Engineer: The target is the lipoyl-binding domain of glycine cleavage system H protein from Acaryochloris marina: VATVGITAFAIDQLGDIVFIELPEVGDELSQGETMGNIESVKAVEDIYAPINGTVLECNTAIADAPEQLAEDPYNNGWLLKIK

The starting design is an 80-residue minibinder: PSLAERKRAMRRALREEHKKIMQVGLARAEKLRDAVAKENGNGGRLTPEQEREYVAMTKRMLGRERAEYDAKKRMIANLQ

Modelled complex:
Amino acid sequence: VATVGITAFAIDQLGDIVFIELPEVGDELSQGETMGNIESVKAVEDIYAPINGTVLECNTAIADAPEQLAEDPYNNGWLLKIK
Amino acid sequence: PSLAERKRAMRRALREEHKKIMQVGLARAEKLRDAVAKENGNGGRLTPEQEREYVAMTKRMLGRERAEYDAKKRMIANLQ
Repeated sequence: VATVGITAFAIDQLGDIVFIELPEVGDELSQGETMGNIESVKAVEDIYAPINGTVLECNTAIADAPEQLAEDPYNNGWLLKIK
Repeated sequence: PSLAERKRAMRRALREEHKKIMQVGLARAEKLRDAVAKENGNGGRLTPEQEREYVAMTKRMLGRERAEYDAKKRMIANLQ
């Protein structure tokens, strides 16, 4: 099981995060494909699958409240888990 | 290709289109921001009030485009 996240440095570069799109549990991912995005007032950045796998879990709390990433990126920086 | 495979391809194409639309919208917003900052003569910077207005305008644009994107995602999900 692999946990995919975003670094505190990357979060700082985005500015105000407004939307996060994550894949759905059960989605199959291919390494290097886009699997979601982060939309901010500064930029739209793709989230890329780091490995092949099936999505086991998504951090829906962050998707529902993306501002929490900026508040505590070390505890809230995980996005999804892949097997 | 199966129905599921076609839907996946359609969602990928939709995501790419959405990203392009958002990138254009953000670029236009930045041009406006820069023009206002240049007129200020304050080293090319917005005032704090102007910065808030720029952020609010940008968030409204993002929200409108996200609503359209979500609606299109729902249409794809409902295809038979």

What does the site look like?

Analyst: It is mostly strands, with adjoining loops. The target's hydrophobic Val18, Phe19, Val41, Ala43 and Val44 lie among acidic residues, including Asp16, Glu21, Glu39 and Asp46. The binder meets them with two helices. All structures and outcomes here come from computation, not measurement. Each trial is compared with the reference, the best design so far.

Engineer: Can a variant with leucine 62 to histidine and arginine 66 to tyrosine out-bind the start?

Analyst: No, it is predicted to tie. On helix 2, His62 gives up leucine's contacts with target Val18 and Phe19. Tyr66 touches both and replaces arginine's salt bridge to target Glu39 with a hydrogen bond, so the edits may offset each other. The start remains the reference.

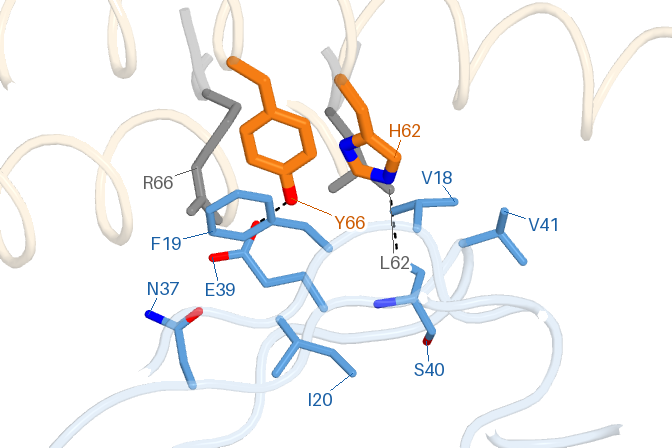
Leucine 62 to histidine and arginine 66 to tyrosine, with old side chains gray, new ones orange and target residues, including Val18, Phe19 and Glu39, blue. Only one of the repeated predictions is pictured each time, with dashes for its possible hydrogen bonds; the description keeps to bonds found in a majority of the models.

Engineer: Evaluate the effect of threonine 58 to valine.

Analyst: Predicted affinity increases, and this becomes the reference. Both side chains sit against target Val41 from helix 2. Valine swaps a hydroxyl for a methyl at similar size, which probably suits that nonpolar neighbor. Elsewhere, binder Arg8 and Arg11 gain contact with target Asp27.

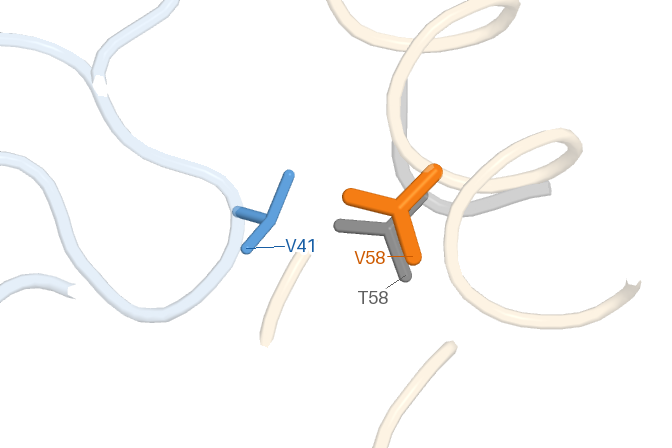
Threonine 58 to valine, beside target Val41.

Engineer: Before I order leucine 26 to valine with valine 58 to tryptophan, does the pair hurt binding?

Analyst: Yes, modelled binding suffers badly. On helix 1, position 26 shifts from target Ala43 to Lys42. Trp58 spreads over target Val18, Ser40 and Val41, while binder Lys59 loses its salt bridge to target Asp16. Either edit could be responsible.

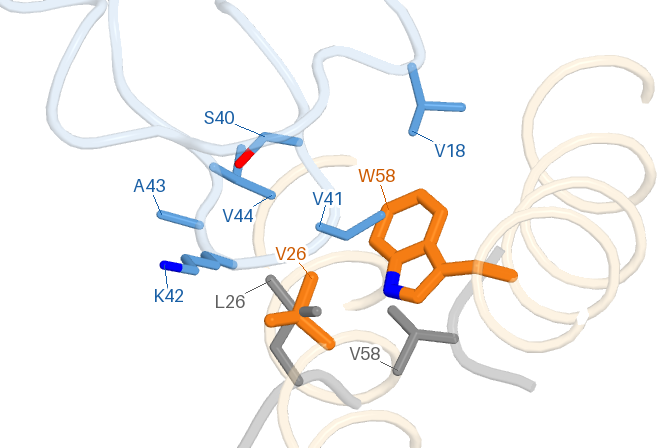
Leucine 26 to valine and valine 58 to tryptophan, with target Val18, Val41, Lys42 and Ala43.

Engineer: Sort arginine 15 to glutamate: stronger binder, weaker binder or no change?

Analyst: A much weaker binder, by prediction. From helix 1, Arg15 lies against target Glu21, Met35 and Gly36 and hydrogen-bonds to the Thr34 backbone. Glutamate loses all that and puts a negative charge near Glu21, which likely adds repulsion.

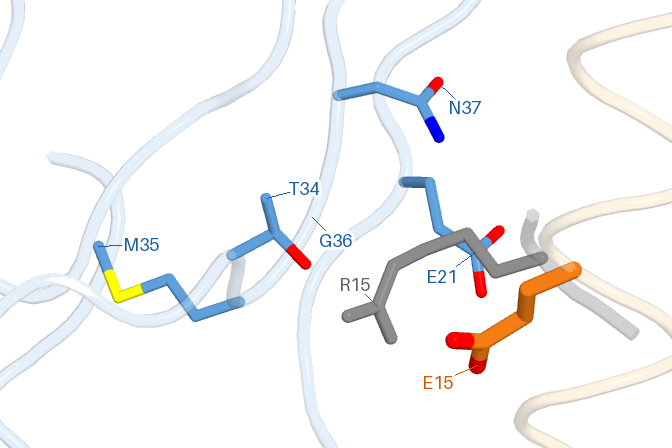
Arginine 15 to glutamate, near target Glu21 and Thr34.

Engineer: Explain what lysine 19 to glutamine does.

Analyst: It impairs computed binding. Lys19, on helix 1, forms a salt bridge with target Asp46. Neutral glutamine instead touches target Val44 and hydrogen-bonds to its backbone, apparently a poor exchange for the charge pair.

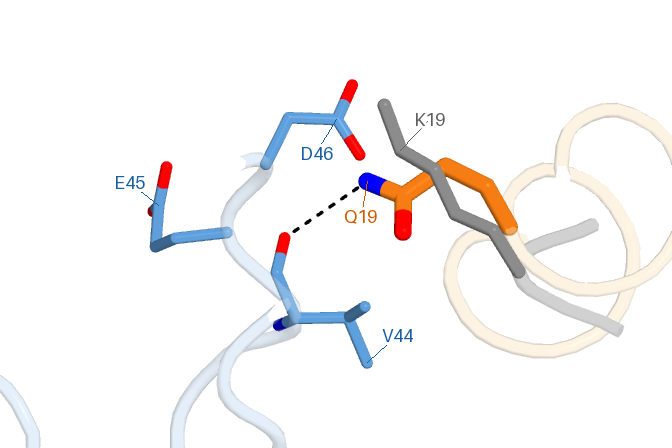
Lysine 19 to glutamine, with target Val44 and Asp46.

Engineer: Can arginine 15 to histidine plus leucine 26 to tyrosine beat the reference?

Analyst: No, it is predicted to fall far short. His15 trades arginine's contacts for target Asn37 and Asp46. Tyr26 reaches beyond target Ala43 to Lys42 and Val44 and hydrogen-bonds to the target backbone. The new contacts evidently do not compensate, though the blame cannot be divided between the edits.

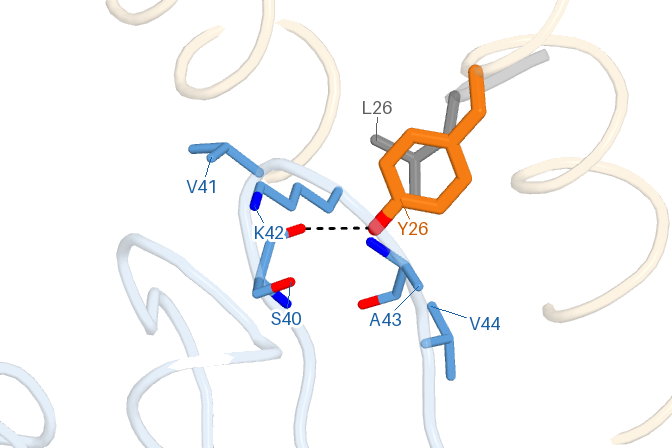
Leucine 26 to tyrosine, with target Ser40 through Val44.

Engineer: How does arginine 15 to leucine affect affinity?

Analyst: Expected affinity decreases. Leucine still touches target Glu21, but it loses Met35 and Gly36, and its side chain cannot hydrogen-bond to the Thr34 backbone. Nonpolar bulk alone seems insufficient here.

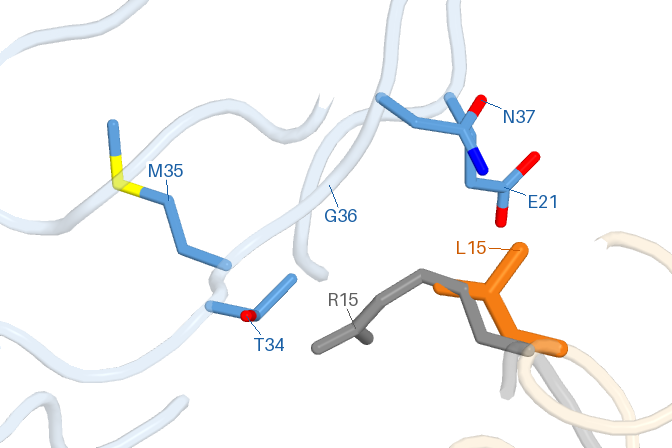
Arginine 15 to leucine, with target Glu21, Thr34, Met35 and Gly36.

Engineer: If I put leucine 26 to tryptophan on the order sheet, does it hurt?

Analyst: Yes, predicted binding suffers greatly. Tryptophan keeps target Ala43, adds Lys42 and Val44, and hydrogen-bonds to the Val41 backbone. Meanwhile binder Met22 loses target Val44, and binder Arg15 loses target Met35 and Gly36. The large ring may disturb how helix 1 sits.

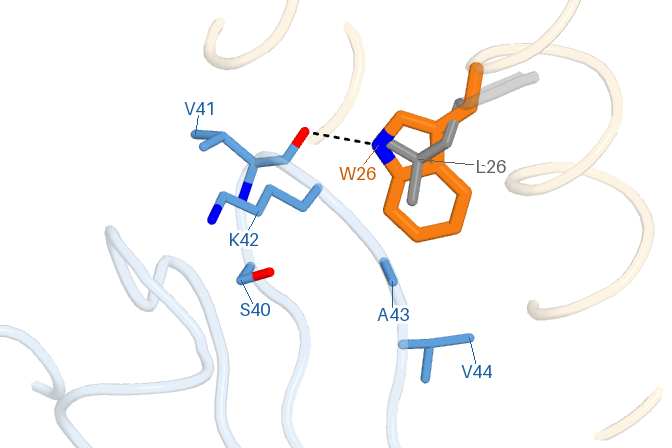
Leucine 26 to tryptophan, with target Val41 through Val44.

Engineer: Which bin takes arginine 15 to alanine: stronger, weaker or unchanged?

Analyst: Weaker, as modelled. Alanine makes no lasting contact with the target, and the other contacts hold. That suggests arginine's own packing and backbone hydrogen bond are what is missed.

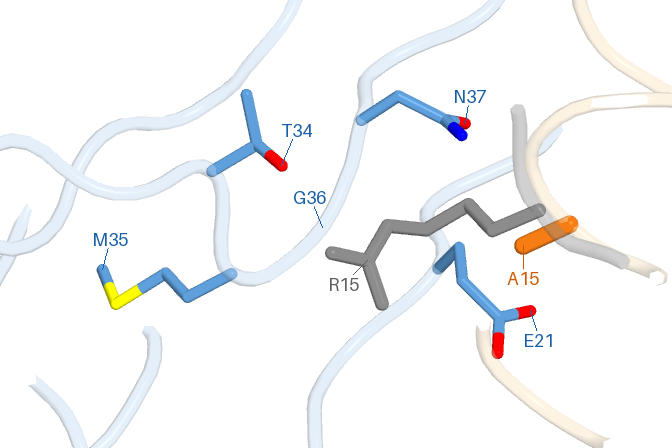
Arginine 15 to alanine, with target Glu21 and Thr34 through Asn37.

Engineer: What does arginine 66 to lysine do?

Analyst: It leaves predicted binding about the same, so Arg66 stays. Both residues rest on target Phe19. Arginine forms salt bridges with target Glu21 and Glu39, whereas lysine touches Glu21 and pairs with target Asp64. With tyrosine also tolerated in the earlier pair, those particular bridges look replaceable.

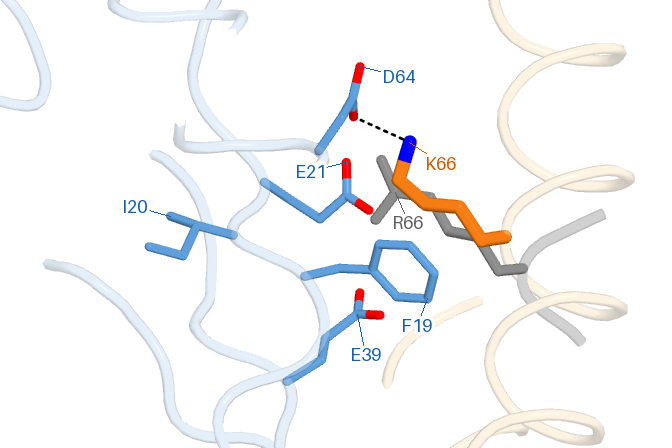
Arginine 66 to lysine, with target Phe19, Glu21, Glu39 and Asp64.

Engineer: Can the methionine 22 to tyrosine variant out-bind the reference?

Analyst: No, the prediction is a tie. On helix 1, tyrosine keeps methionine's contact with target Val44 and adds Phe19, Glu39 and a hydrogen bond to the Ser40 backbone. Binder Arg8 and Arg11 lose their target contacts, which may cancel any gain. The edit is not kept.

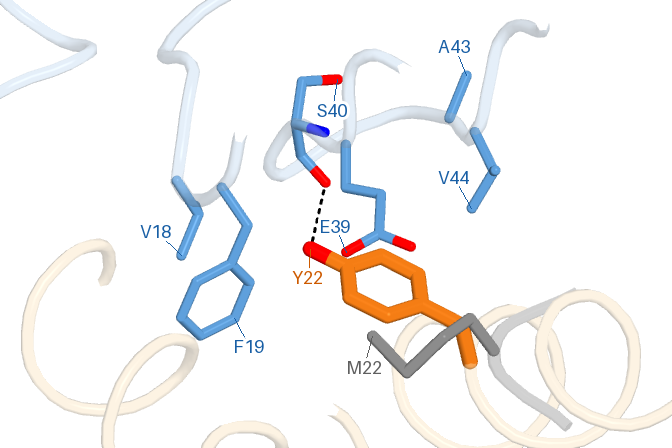
Methionine 22 to tyrosine, with target Phe19, Glu39, Ser40 and Val44.

Engineer: Evaluate arginine 8 to aspartate together with leucine 26 to valine.

Analyst: Computed affinity drops sharply. On helix 1, Asp8 loses arginine's contact with target Asp27, and binder Arg11 and Arg12 lose their salt bridges. Val26 again moves from target Ala43 to Lys42. An acid facing an acidic surface is a plausible liability, but neither edit is isolated.

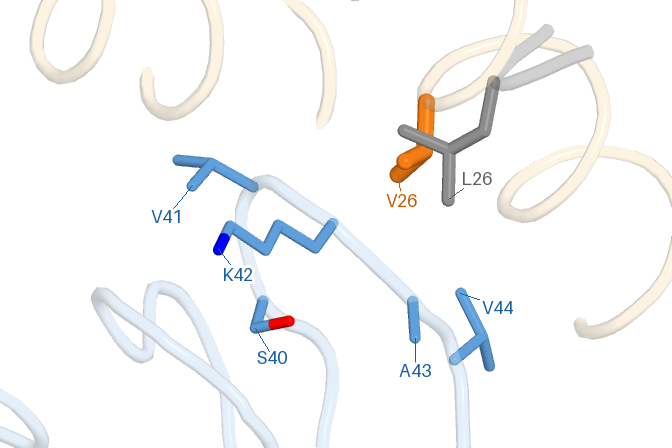
Leucine 26 to valine, with target Lys42 and Ala43.

Engineer: Before I order tyrosine 69 to asparagine, does it hurt binding?

Analyst: Yes, binding is expected to suffer. Tyr69, on helix 2, lies against target Glu21 and hydrogen-bonds to it. The shorter asparagine hardly reaches that residue. Either the lost ring or the lost bond could explain this trial.

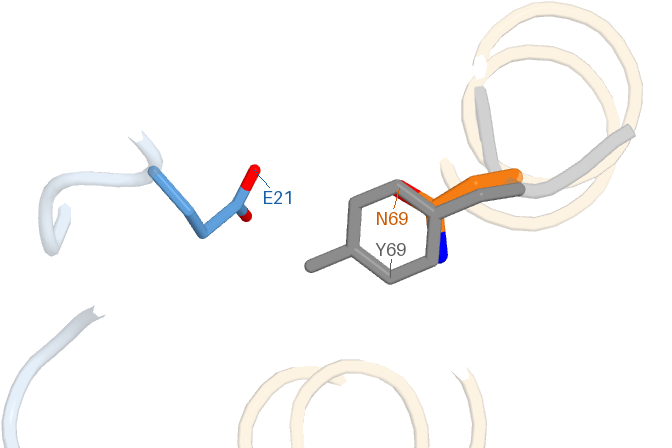
Tyrosine 69 to asparagine, beside target Glu21.

Engineer: Sort leucine 26 to methionine: stronger, weaker or no change?

Analyst: A weaker binder in the prediction. Methionine leaves target Ala43 for Lys42, although it is hydrophobic and about leucine's size. Leucine's branched shape probably matters to the fit.

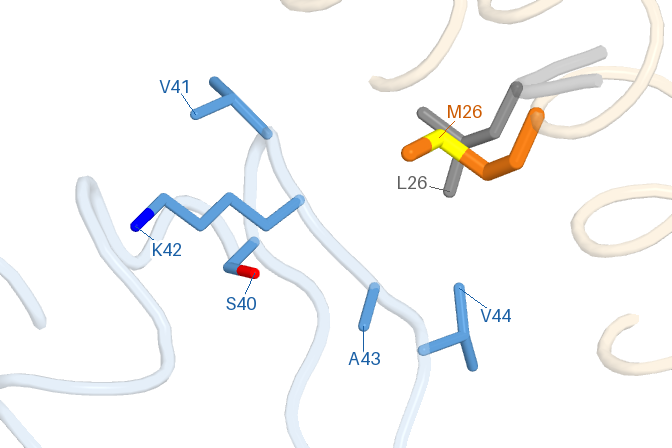
Leucine 26 to methionine, with target Lys42 and Ala43.

Engineer: Explain what leucine 62 to methionine with tyrosine 69 to phenylalanine does.

Analyst: The pair enhances modelled binding, and both edits enter the reference. Where Leu62 touches only target Val18, Met62 also reaches Phe19, Glu39, Ser40 and Val41. Phe69 keeps a ring against target Glu21 without the hydrogen bond, so that bond appears dispensable. This trial alone cannot assign the credit.

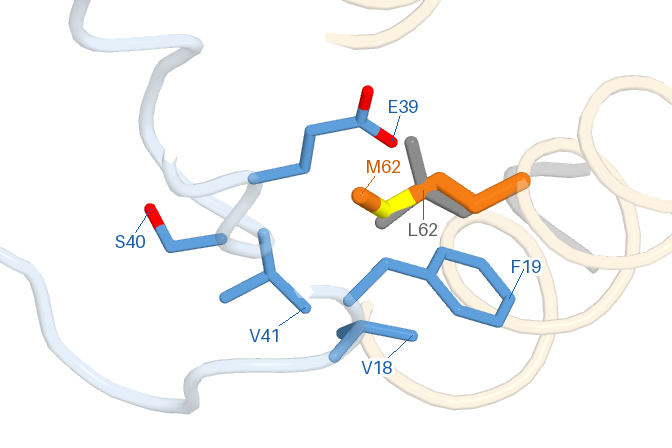
Leucine 62 to methionine, with target Val18, Phe19 and Glu39 through Val41.

Engineer: Can changing methionine 62 back to leucine beat that reference?

Analyst: No, it ties in predicted binding, and Met62 stays. Leucine holds target Val18 and Phe19 and gives up Glu39, Ser40 and Val41 at no clear cost. That points to Phe69 as the likelier source of the preceding gain.

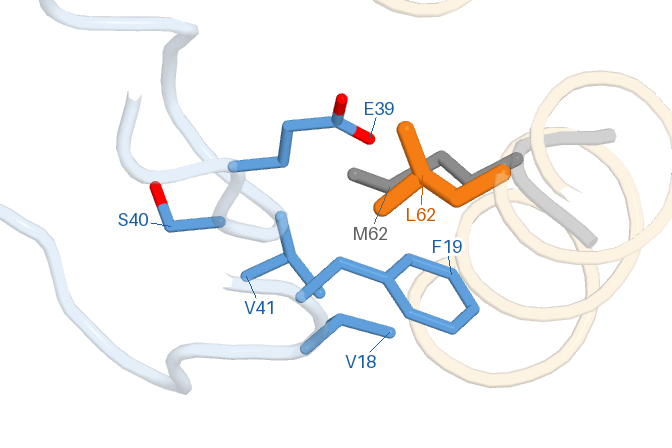
Methionine 62 to leucine, with target Val18, Phe19 and Glu39 through Val41.

Engineer: What is the effect of lysine 59 to tyrosine plus phenylalanine 69 to isoleucine?

Analyst: Predicted affinity falls steeply. On helix 2, Tyr59 retains target Val18 and Val41 but loses lysine's salt bridge to Asp16. Ile69 only grazes target Glu21, much as asparagine does. Both losses may contribute.

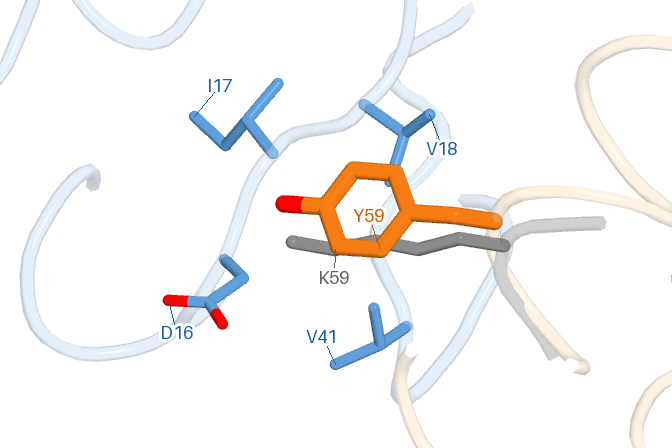
Lysine 59 to tyrosine, with target Asp16, Val18 and Val41.

Engineer: Before methionine 22 to valine goes on the order sheet, does it hurt?

Analyst: No, it is predicted to help, and it joins the reference. Valine touches target Val44 just as methionine does. Elsewhere, binder Arg15 gains a hydrogen bond to target Thr34 and contact with Asn37, and binder Arg66 gains a salt bridge to target Glu39. A smaller side chain may let the helices settle differently, but the local contact does not explain the gain.

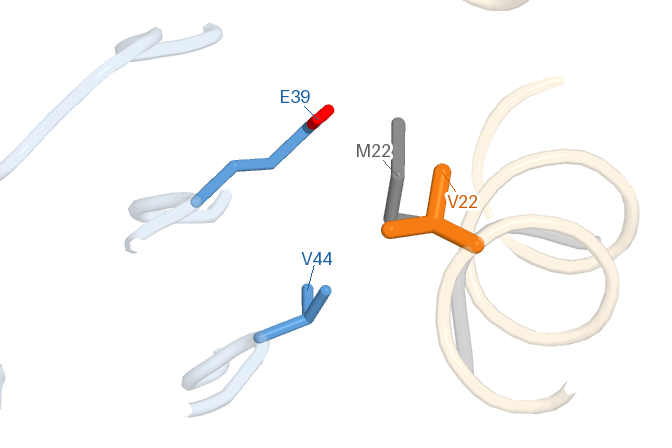
Methionine 22 to valine, with target Glu39 and Val44.

Engineer: Which design ranks highest overall?

Analyst: The one carrying Val22, Val58, Met62 and Phe69. It is predicted to bind far better than the start, and its interface is modelled with confidence. Its sequence is: PSLAERKRAMRRALREEHKKIVQVGLARAEKLRDAVAKENGNGGRLTPEQEREYVAMVKRMMGRERAEFDAKKRMIANLQ

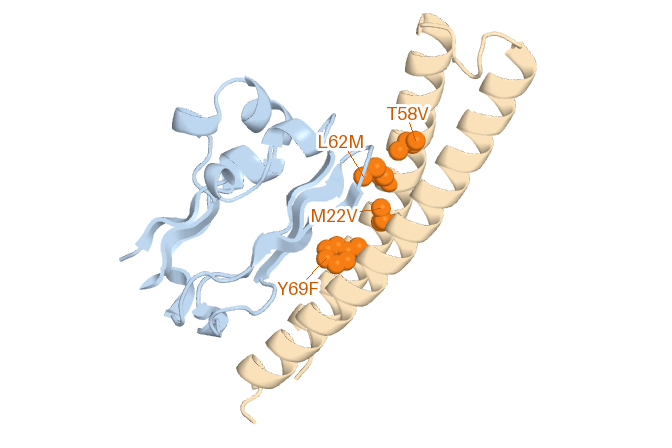
The final complex, with the target pale blue, the binder pale orange and side chains that differ from the start as orange spheres.

Engineer: What does this target want from a binder?

Analyst: The predictions favor well-fitted nonpolar side chains surrounded by positive charges. On the binder, that means valine at 22 against target Val44, valine at 58 against target Val41, and leucine at 26 against target Ala43. Position 69 does best with an aromatic ring against target Glu21, probably phenylalanine.

They also favor Arg15 along target Thr34 through Asn37, and Lys19 paired with target Asp46. Binder Lys59 and Arg8 look worth keeping, although that evidence comes only from paired edits. Binder positions 62 and 66 are more tolerant.

The things to avoid are acids facing the target's acids, short side chains at 69, and replacing Leu26, since every variant that does so ranks lower. Extra contacts from a larger side chain are no guarantee of better predicted binding.